# Stepwise mutation of a minibinder against the Piscirickettsia arginine repressor

The site on the Piscirickettsia arginine repressor posed a problem of mixed chemistry. Exposed strand edges offered backbone hydrogen bonds, while nonpolar patches lay among acidic and basic side chains. A binder had to cover such a surface without burying polar groups that lacked partners. Nothing was tested experimentally: all structures and all effects on binding were model predictions.

Target sequence: MKNRNKILEAVQQLLSDESMSSQEDICRSLAAQNFTVSQSKISRLLRQCGAVKVQKDGRLVYGLSKELSPPASDSALAHLVLSIEHNEVMVVLHTSPGAAQLVARLLDFHPKHSDILGTLAGDDAIFVSPRSIKNIEKLYLEIRQLLGFTD

Starting binder, 71 residues: MRSRRTRRFLREVARLAREFARSGVDPRGAARFVRALKRLLGGAFRRRIEVRLYDEDGRLVFVANLPLEER

Here is the predicted structure of the unmutated complex.
């Protein structure tokens, strides 16, 4: 029980260090700290921590998501969104200058099983790719609802 | 949209993202995906672009920042 909490803390520290490129690296590092953990357990621990692959200095490493702000005022952030539109393949949001990446990170809080494959966010525009173009209208409505957008 | 450039861009991004997800998030796949994105985004943006990809459960699984100009 206490040992289990220490393993989780060690994994979280390794993720914060952004130095591990594979689950095997994590396994070896934990073994060096006297924690013997199977790869299947490591995989579960990574999911519990919200681990993500991050490109750092041309390498792919395990890290934590950068969204650290509490989602306390979703409706207050709706003022940063100027428009939401779509064609048959993408949803496009326009935002106040400098706000696009902040707004795009709010999409991390969309409902589980979301139809989002990914996003591209610049300074004042966000392109949202659906997982399937068949669901573009559903995705558009979900994004509007998530952001509290009314025009 | 009627632009062939926009259609090719969207199709290529989606194809590469699916290939990357199917191969597992591995270093060779990530390098190919980032190079292709840089090629597709070329001189289109003068500021940083943040790319985020999600799995089928809606979890964030990949983040990259693509510097298009020196700061």
């Amino acid at each position: 029980m206490k040992n289990r909490n220490k393993i989780l803390e060690a994994v979280q520290q390794l993720l914060s260090d952004e130095s591990m490129s594979s689950q095997e690296d994590i396994c070896r590092s934990l073994a060096a700290q006297n924690f013997t953990v199977s790869q299947s357990k490591i995989s579960r621990l990574l999911r519990q921590c919200g681990a993500v692959k991050v490109q750092k200095d041309g390498r792919l490493v395990y890290g934590l998501s950068k969204e650290l702000s509490p989602p306390a005022s979703d409706s207050a952030l709706a003022h940063l969104v100027l428009s939401i539109e779509h064609n048959e393949v993408m949803v496009v949001l326009h935002t106040s200058p400098g706000a696009a990446q902040l707004v795009a990170r709010l999409l991390d809080f969309h409902p589980k099983h979301s139809d989002i494959l990914g996003t591209l966010a610049g300074d004042d525009a966000i392109f949202v790719s659906p997982r399937s173009i068949k669901n573009i209208e559903k995705l558009y409505l979900e994004i509007r609802q998530l952001l509290g957008f009314t025009d | 949209m009627r632009s062939r450039r926009t259609r090719r861009f969207l199709r290529e991004v989606a194809r590469l993202a699916r290939e990357f997800a199917r191969s597992g998030v591995d270093p060779r796949g990530a390098a190919r995906f980032v190079r292709a994105l840089k090629r597709l985004l070329g001189g289109a943006f003068r500021r940083r672009i943040e790319v985020r990809l999600y799995d089928e459960d809606g979890r964030l699984v990949f983040v990259a920042n693509l510097p298009l100009e020196e700061r």

At each step a script mutated the reference, meaning the best design so far, and the variant was compared with it. Target residues are labelled as such; all others belong to the binder.

## 1. F9Y/E50L/E56L

F9, in helix 1, had no steady target contact, and loop residue E56 rested against target R131. E50, in strand 1, touched target Q101, formed a salt bridge with target R105 and paired backbones with target A121.

The predicted effect was negative, and the starting design remained the reference. The variant could not be placed reliably on the target. Losing the E50 salt bridge was a plausible cause, though the mutations were not separated.

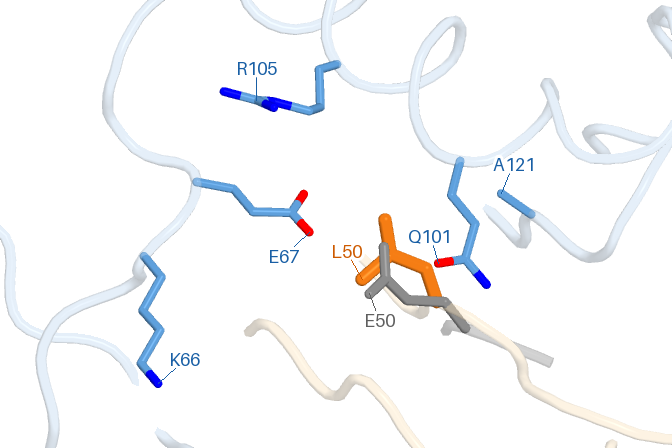
E50L near target Q101, R105 and A121, with the old side chain in gray, the new one in orange and target residues in blue. Each close-up shows one of several predicted models, with close polar atoms joined by dashes; the description keeps to bonds found in a majority of the models.

## 2. Y54F/V61E

Y54, in strand 1, hydrogen-bonded to target D108, lay against target H110, I116 and G118, and made backbone bonds to target L117 and R131. V61, in strand 2, paired backbones with target K53.

The pair was computed to be unfavorable and was dropped. Again no dependable binding mode emerged. Phenylalanine lacks the hydroxyl suited to target D108, and glutamate favors strands less than valine does, so either could have contributed.

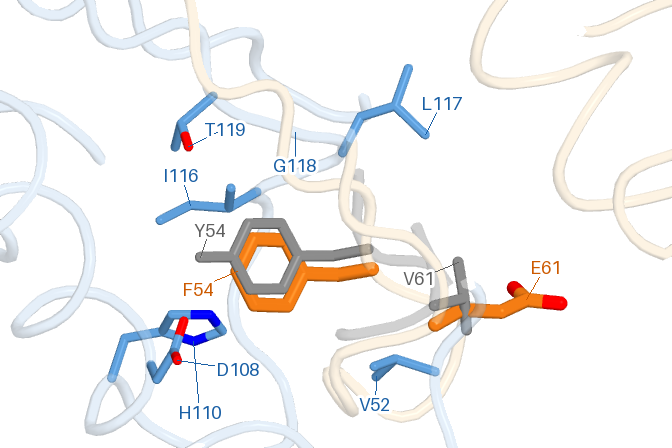
Y54F and V61E with target V52, D108, H110, I116 and L117.

## 3. V13F/P27Q

V13, in helix 1, made no lasting contact, while P27, in helix 2, only grazed target L60.

A large positive effect was predicted, and this variant became the reference. F13 reached target G118, L120 and S129, and Q27 hydrogen-bonded to the backbone of target L60. R18 also gained a bond to the backbone of target R131. The ring probably filled space that valine left empty, and the amide supplied polar bonding unavailable to proline; their shares were unresolved.

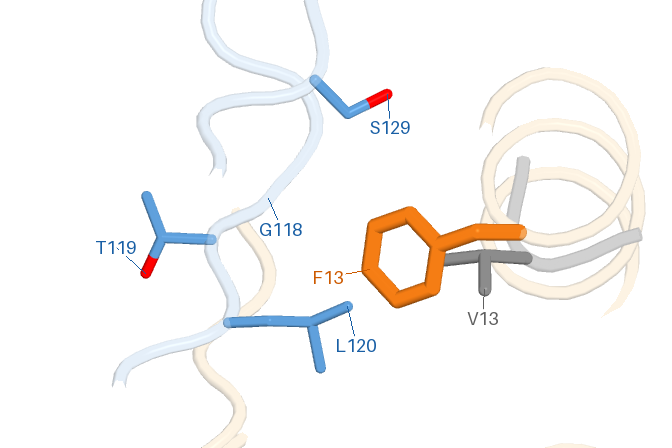
V13F beside target G118, T119, L120 and S129.

## 4. A14M/A17M/N65L

In helix 1, A14 brushed target L117 and S129, and A17 rested on target L117. N65, in strand 2, made marginal contact with target Q101.

This set was computed to be favorable and was carried forward. M14 met target V89, M17 covered target G118, and L65 skimmed target Q55. M1 gained contact with target E85, H86 and N87, although R7 lost its salt bridge to target E88, and F9 and L10 lost some packing. The flexible methionines plausibly filled gaps that alanine could not span.

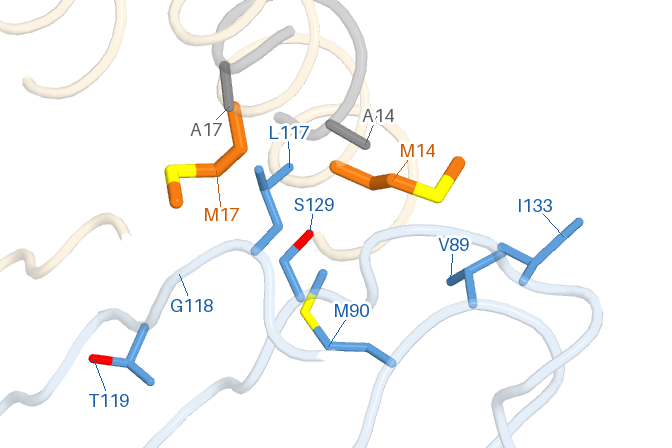
A14M and A17M near target V89, M90, L117 and G118.

## 5. L10M/G42R/E56R

L10, in helix 1, sat against target M90, V92 and F127. Of the loop residues, G42 had no steady contact and E56 touched target R131.

The predicted effect was neutral, so the reference was kept. M10 exchanged target V92 for N87, and R42 found no partner. R56 still touched target R131 despite their like charges, suggesting that an acid was not essential there.

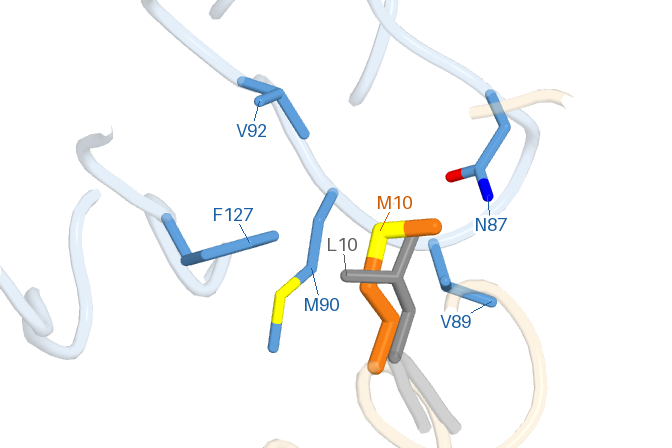
L10M among target N87, V89, M90, V92 and F127.

## 6. Q27E/A30M/R47G

In helix 2, Q27 bonded to the backbone of target G58 and L60, and A30 touched target L60. Binder loop residue R47 formed a salt bridge with target D123.

No appreciable change was computed, and the variant was not adopted. E27 kept the bond to target L60 and added a salt bridge to target R59, while M30 spread across target Q55, G58, R59 and L60. G47 lost contact altogether, so gains and losses may have cancelled.

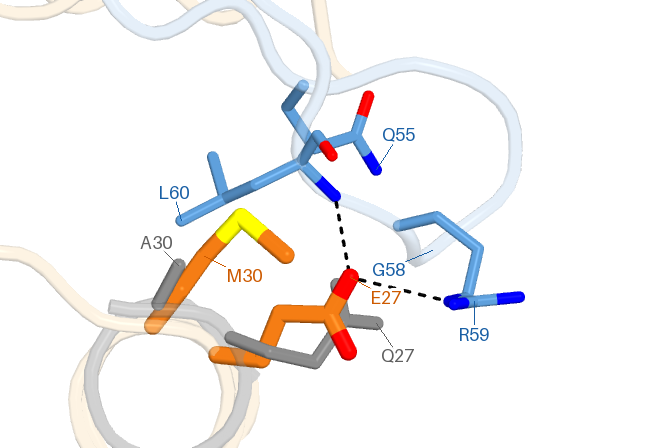
Q27E and A30M beside target Q55, G58, R59 and L60.

## 7. M14L/G58T/V61L

M14 lay against target V89, binder loop residue G58 grazed target S114, and V61 paired backbones with target K53.

The outcome was computed to be neither favorable nor unfavorable, and the reference stood. L14 shifted to target S129 and P130, T58 touched target H110 and K112, and L61 preserved the pairing. Conservative nonpolar exchanges at 14 and 61 appeared to be tolerated.

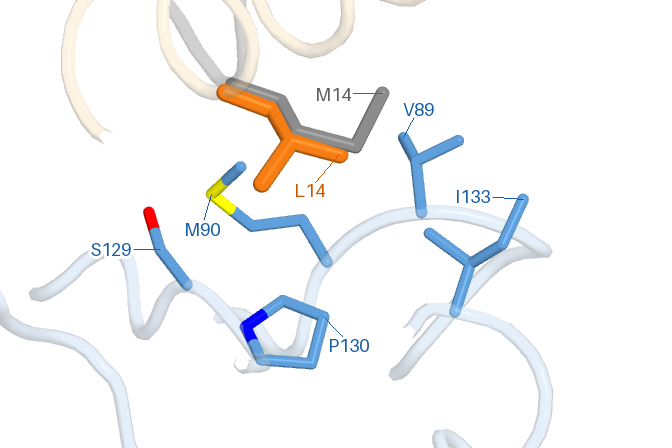
M14L near target V89, S129 and P130.

## 8. A30I/F45W/R48Q

A30 contacted target L60. In the loop before strand 1, F45 rested on target G122 and R48 made a backbone bond to target Q101.

The predicted effect was strongly negative, and the set was discarded. I30 touched target Q55 and L60 and Q48 kept its backbone bond, but W45 had no steady contact, and Q27 lost its bond to target L60. Tryptophan may have been too bulky, or β-branched isoleucine may have disturbed helix 2.

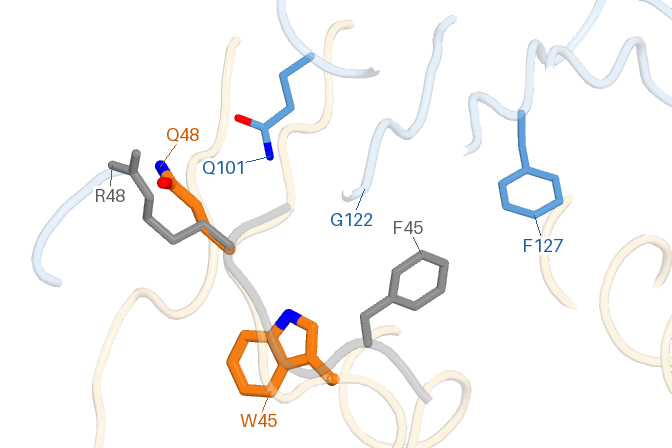
R48Q and F45W with target Q101, G122 and F127.

## 9. L10M/V25L

L10 contacted target M90, V92 and F127. Loop residue V25 both touched target K53 and bonded to it through the backbone.

Predicted binding was essentially unchanged, as was the reference. M10 traded target V92 for V89, while L25 kept the backbone bond but lost the packing. F62 and L65 gained contacts with target K53 and Q55, respectively, so the interface seemed rearranged without net benefit.

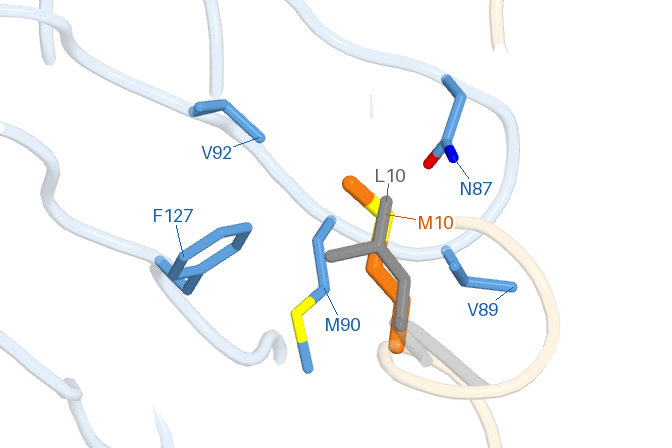
L10M with target V89, M90, V92 and F127.

## 10. L10M/A44F

L10 occupied the patch formed by target M90, V92 and F127, whereas loop residue A44 had no persistent contact.

The computed effect was negligible, and neither mutation was retained. M10 lay on target V89, M90 and F127, and F44 engaged nothing. Added nonpolar bulk presumably offered little where it did not meet the target.

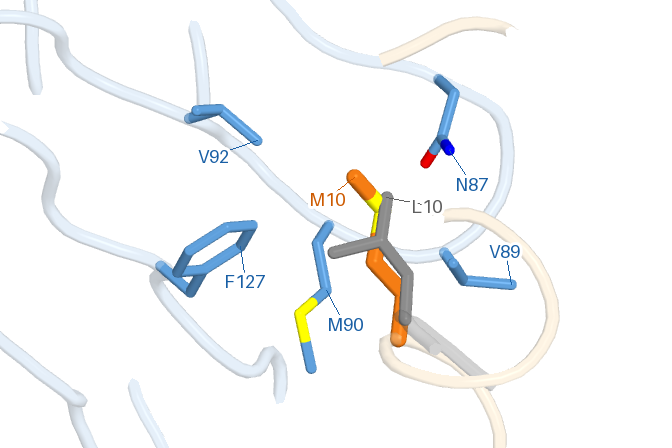
L10M near target V89, M90 and F127.

## 11. L41M/E50Q/R52V

L41, in helix 2, skimmed target L120. In strand 1, E50 and R52 formed salt bridges with target R105 and D108, respectively. R52 also lay against target R105 and bonded to the backbone of target L68.

These mutations were computed to be highly unfavorable and were rejected. Q50 and V52 still paired backbones with target A121 and T119, but both salt bridges vanished, M41 made no steady contact, and the binder shifted. Consistent with step 1, strand pairing apparently needed support from complementary charges.

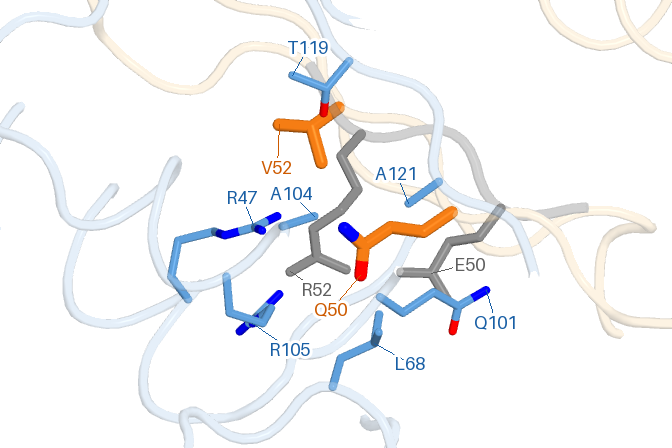
E50Q and R52V beside target L68, Q101, R105, T119 and A121.

## 12. L53P/L66I

L53, in strand 1, rested on target L117, and L66, in strand 2, lightly touched target Q55.

A large negative effect was predicted, leaving the reference in place. The variant's position on the target was too uncertain to assign contacts. Proline lacks a backbone NH and distorts strands, making it the likelier cause, although it was not tried alone.

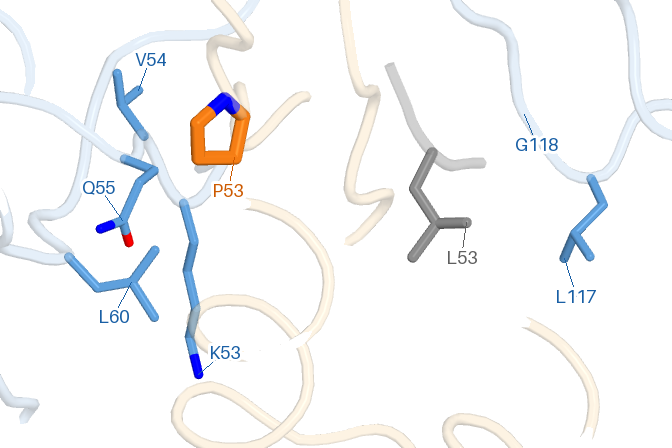
L53P, with the variant laid onto the reference pose, near target K53, V54, L117 and G118.

## 13. L10M/V25L/A30F

L10 contacted target M90, V92 and F127, V25 engaged target K53, and A30 touched target L60.

The predicted effect was positive, and the variant became the reference. F30 covered target Q55 and L60, M10 met target N87, V89, M90 and F127, and L25 kept its backbone bond. R7 regained its salt bridge to target E88.

Because L10M/V25L had been neutral in step 9, A30F accounted for the gain in this background. I30 had touched the same target residues, so the flat ring's shape may have mattered, though I30 and M30 were confounded by accompanying mutations.

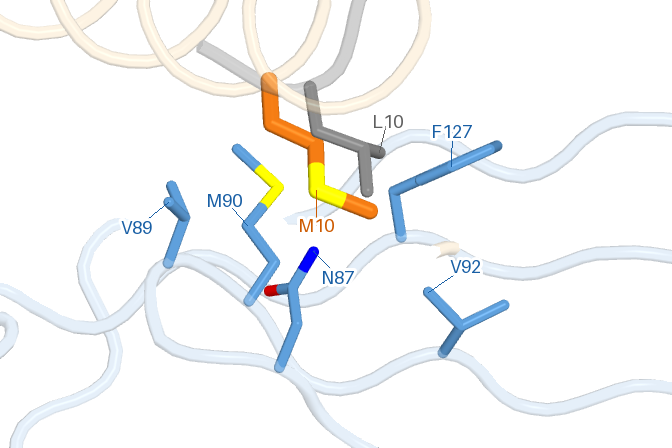
L10M against target N87, V89, M90 and F127.

## 14. F20Y/R47K/F62R

F20, in helix 1, and F62, in strand 2, both touched target L60, and F62 also lay along target K53. Binder R47 had no steady contact in this reference.

The combination was computed to be markedly unfavorable and was set aside. K47 formed a salt bridge with target D123, but Y20 lost contact and R62 only grazed target K53. Uncovering target L60 and placing a cation near a lysine probably outweighed the new ion pair.

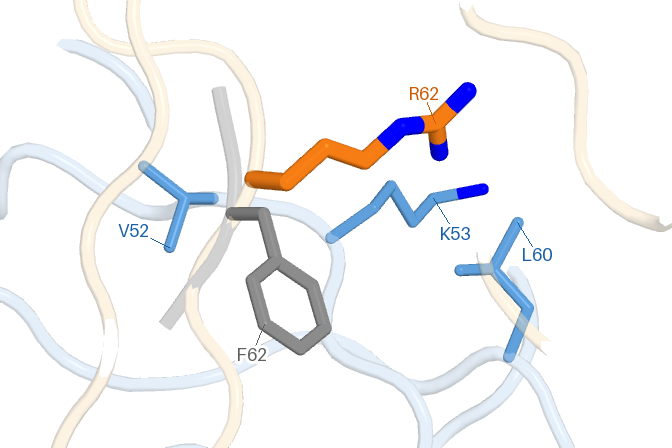
F62R beside target V52, K53 and L60.

## 15. F9M/M17N

In helix 1, F9 rested on target F127, and M17 on target L117 and G118.

The predicted effect proved negative, so the reference was retained. M9 made no steady contact. N17 still touched target L117 and hydrogen-bonded to target S129, but left target G118. The new bond apparently did not repay the lost nonpolar packing.

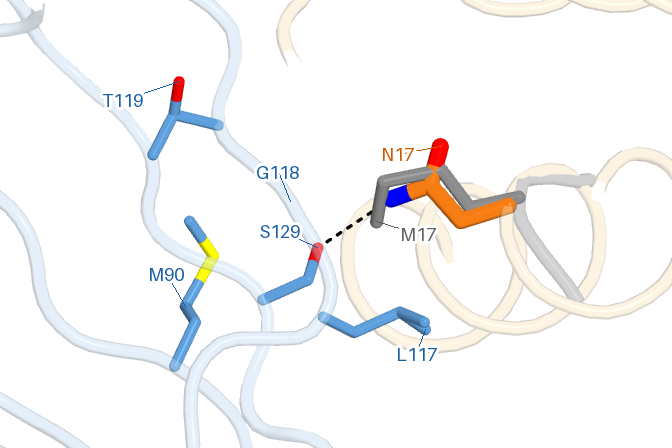
M17N near target L117, G118 and S129.

## 16. R18Y/Q27L/E56D

R18, in helix 1, bonded to the backbone of target R131, and Q27 to that of target L60. E56 lay against target R131.

This variant was computed to be far less favorable and was not kept. Y18 preserved its bond and touched target L117, and D56 formed a salt bridge with target R131. L27 touched target L60 but could not hydrogen-bond through its side chain. That loss may have mattered, since E27 had kept the bond in a neutral variant, but the contacts did not fully explain so large an effect.

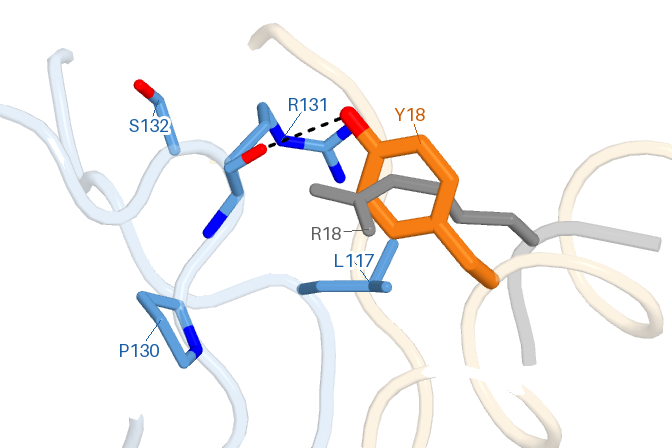
R18Y with target L117, P130, R131 and S132.

## 17. L53T/R59H

L53 now only brushed target L117 and G118. Binder loop residue R59 lay against target R47 despite their like charges.

The effect was predicted to be strongly negative, and the pair was dropped. T53 made the same slight contacts, H59 made no steady ones, and M1 lost its hold on target E85, H86 and N87. The local contacts explained little. Since proline at 53 also accompanied a large loss, leucine may have supported the binder's own fold.

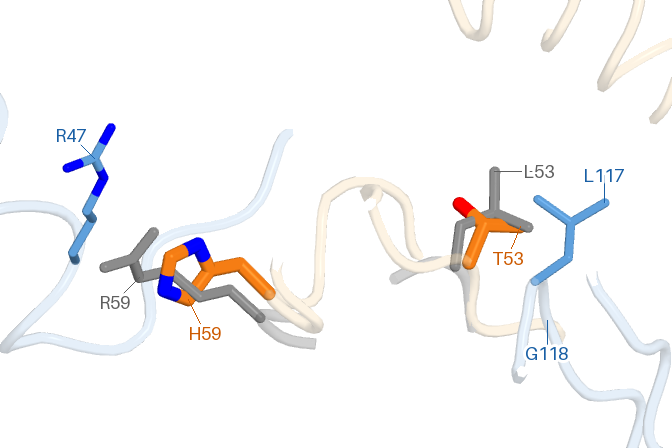
L53T and R59H near target R47, L117 and G118.

## The resulting design and what the predictions favored

The best design came from step 13 and carried L10M/V13F/A14M/A17M/V25L/P27Q/A30F/N65L. Its interface was modelled with confidence, and it was computed to be far more favorable than the start.

Final binder: MRSRRTRRFMREFMRLMREFARSGLDQRGFARFVRALKRLLGGAFRRRIEVRLYDEDGRLVFVALLPLEER

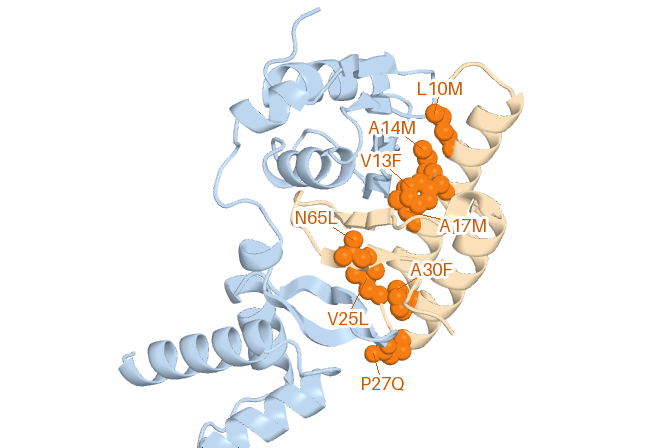
The whole final complex, with the target in pale blue, the binder in pale orange and side chains that differ from the start as orange spheres.

The predictions favored a binder that paired with two target strands: binder positions 50, 52 and 54 with target A121, T119 and L117, and positions 61 and 63 with target K53 and Q55. The preferred strand 1 side chains were an acid at 50 for target R105, arginine at 52 for target D108, and tyrosine at 54, whose hydroxyl also suited target D108.

Around these strands, large nonpolar residues were favored. On helix 1, F9, F13 and methionines at 10, 14 and 17 covered the surface around target M90, L117, G118, L120 and F127, with leucine tolerated at 10 and 14. F20, F30 and F62 gathered around target L60, whose backbone suited a hydrogen-bonding glutamine or glutamate at 27.

Judging from combined mutations, the changes to avoid were neutralizing 50 and 52, replacing L53 with proline or threonine, removing hydrogen-bonding groups at 27 or 54, and making 17, 20 or 62 more polar. Extra salt bridges at the periphery, or bulk that did not reach the target, came with no predicted net gain.